# Editing a minibinder against a Pseudomonas AMP-binding protein

The target is an AMP-binding protein from an unclassified Pseudomonas, possibly just one domain of it.

Target sequence: AAGVGSDNIVPVCMERSVEMVVALLGIVHAGAAWLPLDPELPTTRLAFLIEDADAKVTLTQAQWLSRLPVGHQAWTLDALPQASA

Starting binder: MSVEEEIRRRIREILGSPEIYRELVRIIEESEDIIEMLRRVEELVRRKYGDSEVLRRFKREKERYLRFMGLLQ

Co-folded model of the target and the binder:
Amino acid sequence: AAGVGSDNIVPVCMERSVEMVVALLGIVHAGAAWLPLDPELPTTRLAFLIEDADAKVTLTQAQWLSRLPVGHQAWTLDALPQASA
Amino acid sequence: MSVEEEIRRRIREILGSPEIYRELVRIIEESEDIIEMLRRVEELVRRKYGDSEVLRRFKREKERYLRFMGLLQ
Repeated sequence: AAGVGSDNIVPVCMERSVEMVVALLGIVHAGAAWLPLDPELPTTRLAFLIEDADAKVTLTQAQWLSRLPVGHQAWTLDALPQASA
Repeated sequence: MSVEEEIRRRIREILGSPEIYRELVRIIEESEDIIEMLRRVEELVRRKYGDSEVLRRFKREKERYLRFMGLLQ
């Protein structure tokens, strides 16, 4: 049967920024759902939300990487190449 | 191919488009809050992709986000 709703939830742990919008658009293009996470939440709360969502990857910013669960796959966008070099 | 790899590929496409990137910078600079930011991004998606699955998905996710944050209504 066709699935309705979010079967691939991707947390976005970022402050408002161009990076945040790029992350949101990438998630939407891939057909996934995003889950906003406040980077200032306690680390135990972030871990709970990520586990509750069964998230395989979280999109974040370098300054927030250490706030995410150890061993969880986290991506930052700052390493991606610019097309207009 | 996994959904994660698709997300990464799409992000690279967006970052690799100077035109789109400049529009995103303007949106961030001109928007006073996340509500306005998301509305402007929806307008961008509508212009670039028309009445499309991407637009429908973005609108759904925007409404979910705003309800989650208590900002819709």

Every structure and binding effect here is predicted by computation, not measured.

## 1. F58V

Phe58, in the binder's fourth helix, rests against the target's Leu25, Val28 and Trp34. Would F58V count as an affinity-maturing change?

No, predicted affinity stays flat, and the starting design remains the current lead. Valine keeps the target's Val28 and Trp34 but loses Leu25. Small contact gains elsewhere may offset the missing ring.

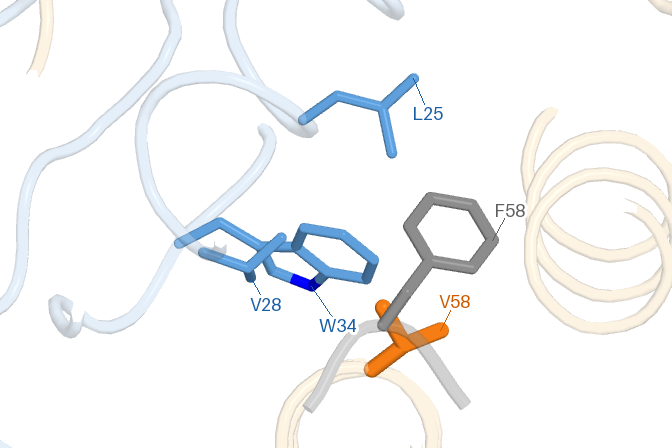
F58V beside the target's Leu25, Val28 and Trp34, with the old side chain gray, the new one orange and target residues blue. In every panel, a dashed line is a polar contact in that particular model; only those that persist from model to model count as bonds in the text.

## 2. E61D

Glu61, on the same binder helix, lies against Ala33 and Trp34 in a target strand and hydrogen-bonds to the Trp34 backbone. If E61D is introduced, is binding predicted to drop?

No, it is predicted to rise, and this variant becomes the current lead. Aspartate keeps those contacts and adds a hydrogen bond to the target's Trp34 side chain. Being one carbon shorter, it probably holds its carboxylate at a better distance from the strand.

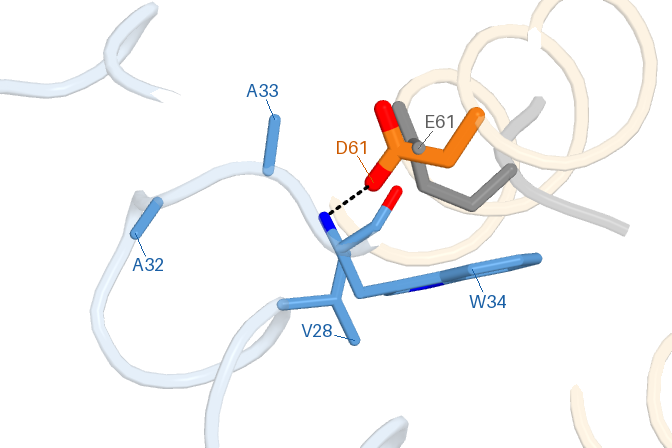
E61D with the target's Val28, Ala32, Ala33 and Trp34.

## 3. I34L

In the current lead, Ile34 of the third helix touches the target's Met20 and Pro36. Does I34L weaken the interaction?

No, the modelled interaction is essentially unaffected, and the edit is not kept. Leucine reaches the same partners, suggesting that this nonpolar patch accepts either branching pattern.

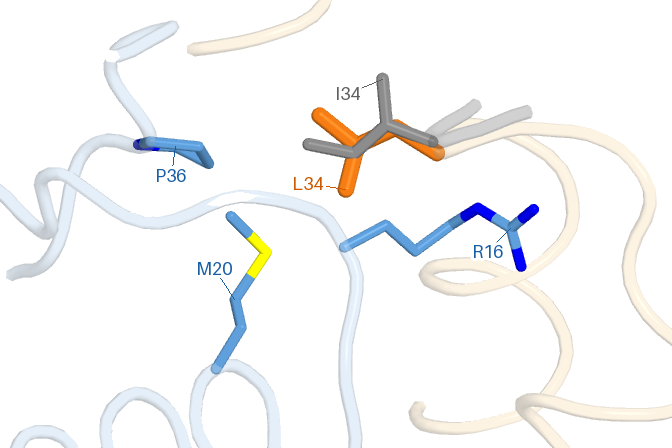
I34L with the target's Arg16, Met20 and Pro36.

## 4. L38E

One turn along, the binder's Leu38 sits against the target's Trp34. What does L38E do to the strength of the complex?

It weakens the predicted complex sharply, so leucine stays. Glutamate only grazes the tryptophan, and the binder also loses contacts with the target's Ile9, Gly31 and Pro36. The likely cost is placing a charge, which prefers water, where a hydrocarbon covered an aromatic ring.

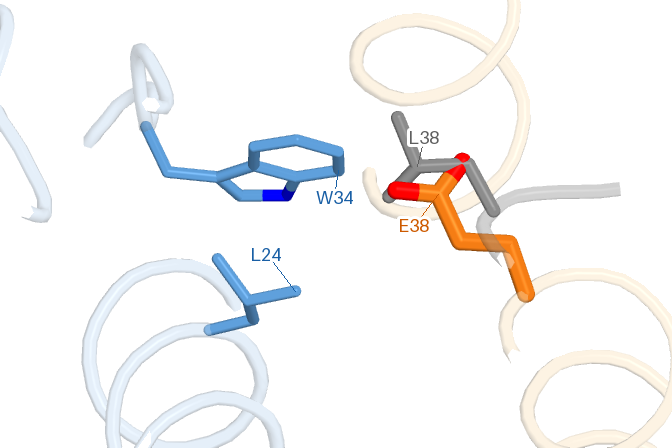
L38E with the target's Leu24 and Trp34.

## 5. I14L

Ile14, in the binder's first helix, meets Leu25 on a target helix. Is binding lower or higher after I14L?

Neither: the prediction is about the same, and the current lead stands. Leucine keeps the target's Leu25 and adds His29, while the binder's Leu24 loses its own contact with Leu25. This looks like an even trade.

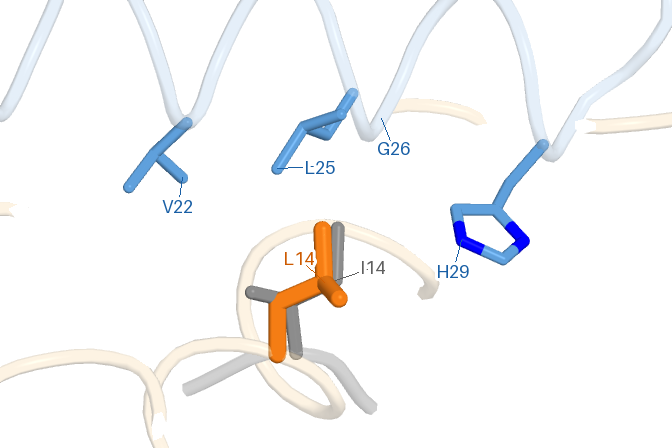
I14L with the target's Val22, Leu25, Gly26 and His29.

## 6. L15R

The binder's Leu15 nestles against the target's Val22 and Leu80. How does binding shift, if at all, with L15R?

Predicted binding hardly shifts, and the edit is set aside. Arginine gives up both partners for Pro81 in a target loop. The position may be exposed enough for a long side chain to keep its charge in water.

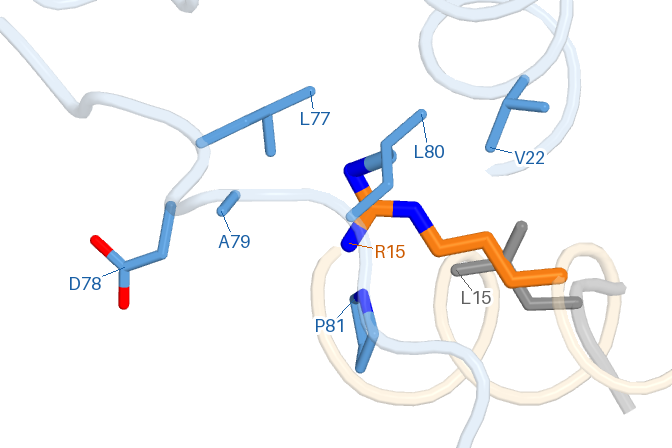
L15R with the target's Val22 and the stretch from Leu77 to Pro81.

## 7. F58L

In the current lead, Phe58 touches the target's Leu25 and Trp34. Would F58L mature affinity?

No, it erodes predicted affinity, so phenylalanine stays. Leucine retains only the target's Trp34. Losing Leu25 cannot be the whole explanation, because valine lost it too without penalty, although that was before E61D. The contacts leave the difference unresolved.

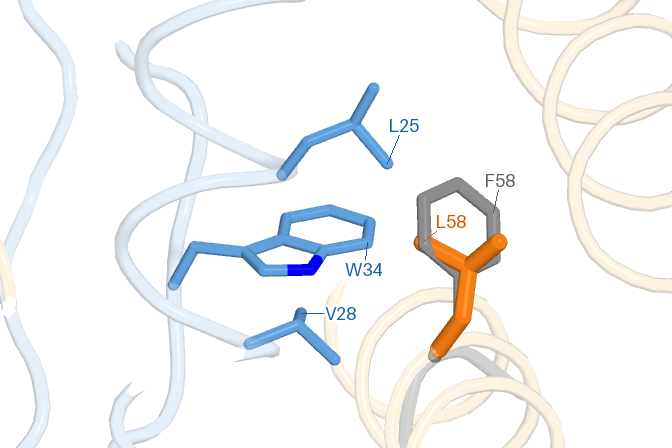
F58L with the target's Leu25, Val28 and Trp34.

## 8. R57M

The binder's Arg57 leans on the target's Val28 and Gly31 and hydrogen-bonds to the Gly31 backbone. With R57M in place, is binding expected to drop?

No, it is predicted to stay level, and the current lead is unchanged. Methionine touches both residues without making the hydrogen bond, which therefore seems to add little.

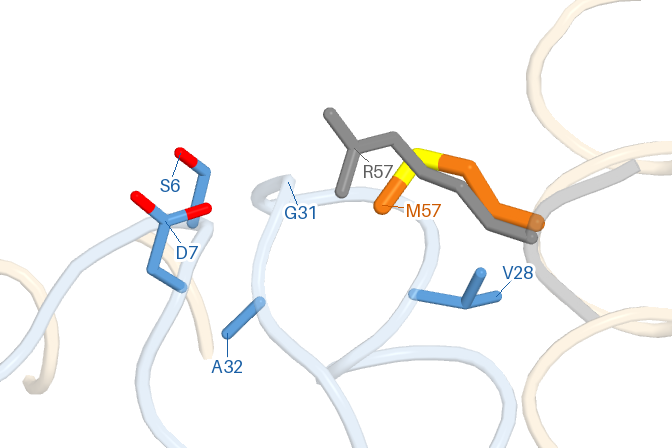
R57M with the target's Val28, Gly31 and nearby residues.

## 9. I28T

Ile28, in the binder's second helix, contacts the target's Ser17 and Val18 and makes a backbone hydrogen bond with Arg16. Does I28T loosen the interaction?

No, the computed interaction is much the same, and the edit is not carried forward. Threonine preserves all these contacts. It branches as isoleucine does, and a backbone bond needs no particular side chain, which may explain the tolerance.

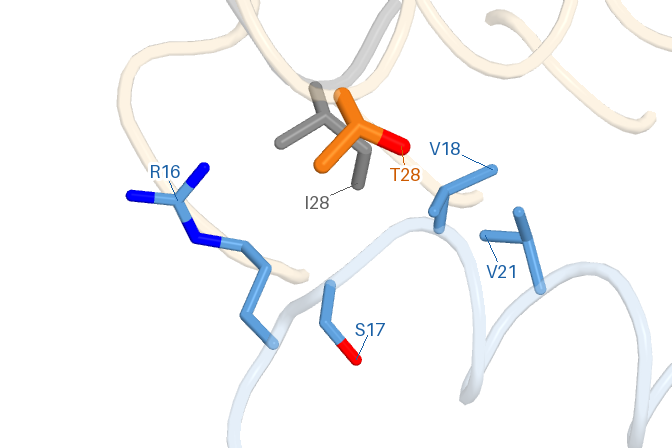
I28T with the target's Arg16, Ser17, Val18 and Val21.

## 10. E6L

Glu6, early in the binder's first helix, touches the target's Ala30. What does E6L do to the complex's strength?

Nothing notable is predicted, so glutamate stays. Leucine also touches only that alanine, which probably offers too little surface to reward a greasier partner.

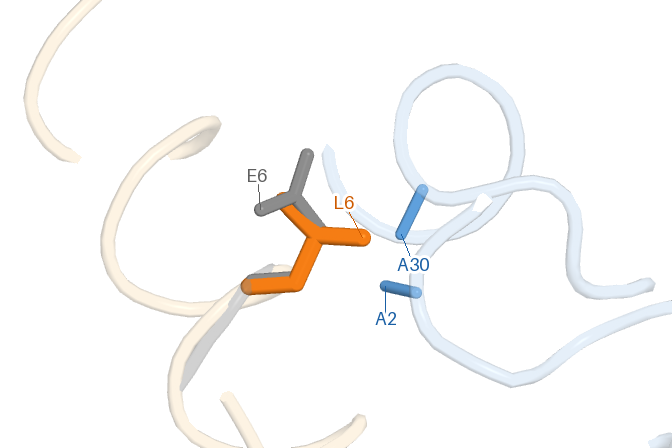
E6L with the target's Ala2 and Ala30.

## 11. R10M

The binder's Arg10 lies along the target's Gly26, His29 and Ala30. Is binding lower or higher after R10M?

It is predicted to be about equal, and the current lead holds. Methionine touches the target's Leu25 and His29. Along the first helix, the binder's Val3 and Glu6 gain contacts while Ile7, Ile11 and Ile14 lose some, suggesting that the helix resettles with no net benefit.

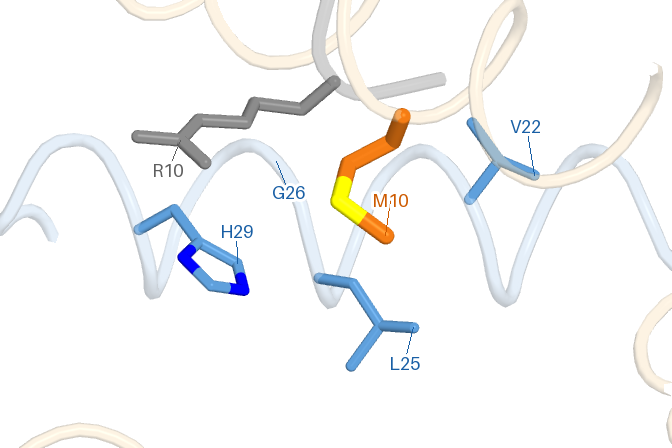
R10M, with the old binder laid onto the new pose, beside the target's Val22, Leu25, Gly26 and His29.

## 12. R57N

The binder's Arg57 still contacts the target's Val28 and hydrogen-bonds to Gly31. Does R57N shift binding either way?

Not in the prediction, and arginine is retained. The shorter asparagine merely brushes the target's Val28. Together with the methionine variant, this suggests that position 57 carries little of the load.

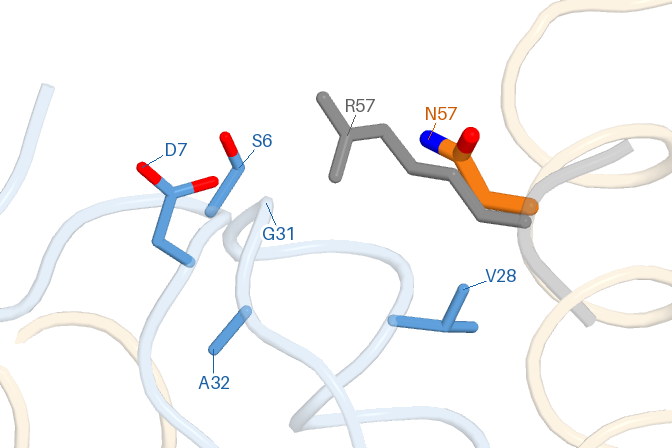
R57N with the target's Val28, Gly31 and nearby residues.

## 13. L38I

The binder's Leu38 has the target's Trp34 as its partner. Is L38I an affinity-maturing change?

No, predicted affinity is flat, and the edit is not kept. Isoleucine maintains the tryptophan contact, though the binder's Arg57 and Phe58 come away from the target's Val28 and Leu25, respectively. Set beside glutamate, it suggests that nonpolar character matters more here than exact shape.

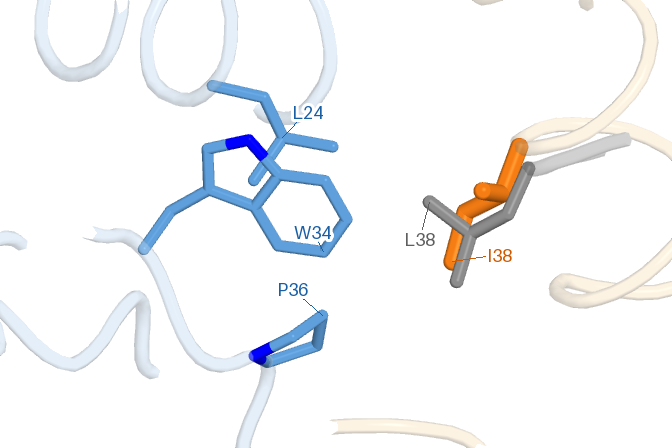
L38I with the target's Leu24, Trp34 and Pro36.

## 14. D61Q

The binder's Asp61 sits against the target's Ala33 and Trp34, hydrogen-bonding to both the backbone and side chain of the tryptophan. If D61Q is introduced, is binding predicted to drop?

Yes, it is predicted to drop, so aspartate stays. Glutamine keeps these bonds and even adds one to the target's Ala32 backbone. However, the binder's Ile34, Arg64 and Tyr65 lose the target's Pro36, Ile9 and Leu35, respectively. Glutamine and glutamate are both longer than aspartate and both fare worse, so length probably matters more than an extra hydrogen bond. The lost charge may also contribute.

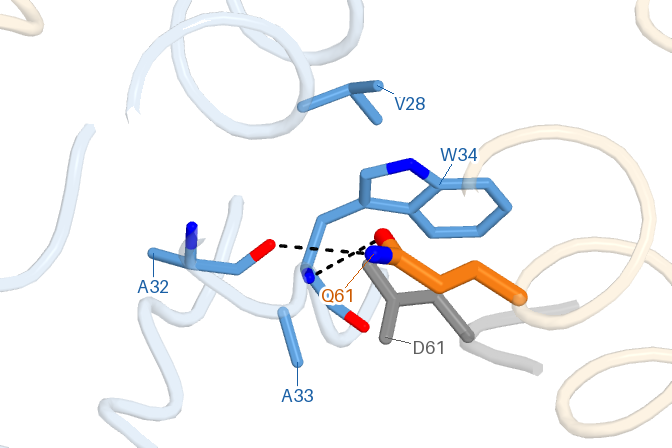
D61Q with the target's Val28, Ala32, Ala33 and Trp34.

## 15. K62M

The binder's Lys62 only skims the target's Trp34. Does K62M weaken the interaction?

No, the predicted interaction is essentially unchanged, and lysine is retained. Methionine makes equally slight contact, so this position probably lies too far out to use the tryptophan's surface.

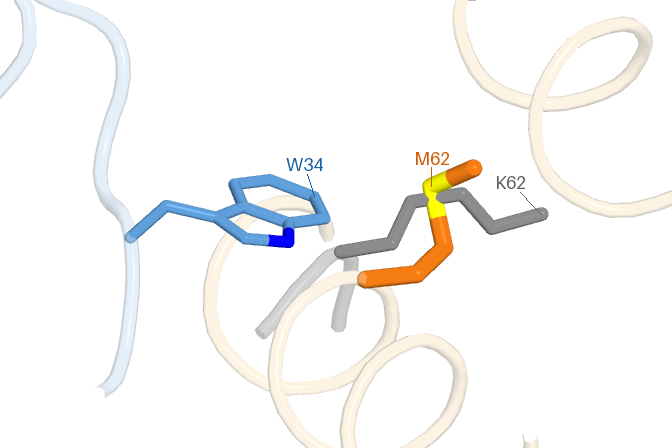
K62M with the target's Trp34.

## 16. F68L

Phe68, toward the end of the binder's fourth helix, rests on Leu35 in a target strand and Leu49 in a target helix. What does F68L do to the strength of the complex?

It strengthens the modelled complex, and this variant becomes the current lead. Leucine has the same two partners, so the contacts alone do not explain the gain. A smaller, more flexible side chain may fit against them more comfortably than a rigid ring.

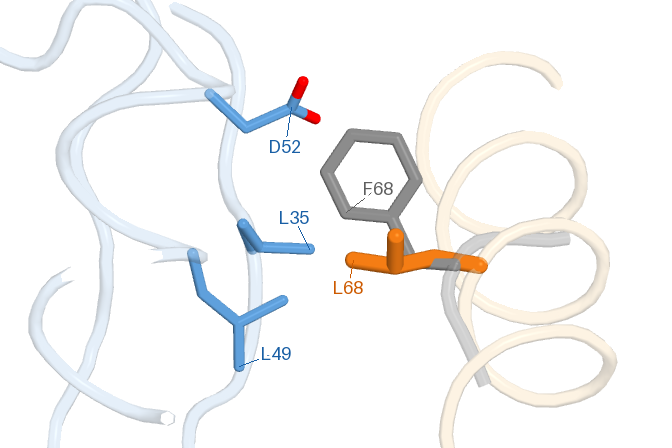
F68L with the target's Leu35, Leu49 and Asp52.

## The best design

The best design carries E61D/F68L. It is predicted to bind far better than the starting binder, with a confidently modelled interface.

Final binder: MSVEEEIRRRIREILGSPEIYRELVRIIEESEDIIEMLRRVEELVRRKYGDSEVLRRFKRDKERYLRLMGLLQ

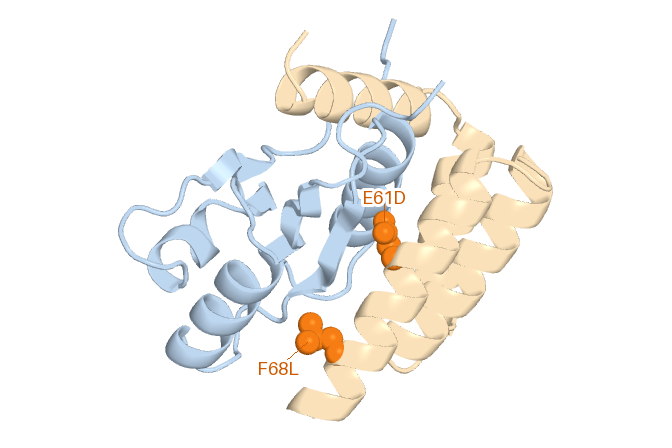
The whole final complex, with the target pale blue, the binder pale orange and the side chains that differ from the start as orange spheres.

## What this target wants

The predictions favor a close fit around the target's Trp34 and Leu35. On the binder, that means a short aspartate at 61 to hydrogen-bond with the tryptophan, and leucine or isoleucine at 38 to cover it. Phenylalanine at 58 bridges the target's Trp34 and Leu25, though valine was tolerated in the starting design. At 68, leucine is preferred to phenylalanine against the target's Leu35 and Leu49.

The target's helix from Val18 to Ala30 supplies a broad, largely nonpolar surface. It is met by the binder's Ile7, Ile11, Leu24, Met37 and Val41, with Tyr49 hydrogen-bonding to the target's His29, but these positions were not varied. Binder positions 6, 10, 14, 15, 28, 34, 57 and 62 accept the substitutions tried with little predicted effect.

Above all, the predictions argue against burying a negative charge at binder position 38. They also disfavor leucine at 58 and the longer glutamate or glutamine at 61, even when the longer side chain brings an extra hydrogen bond.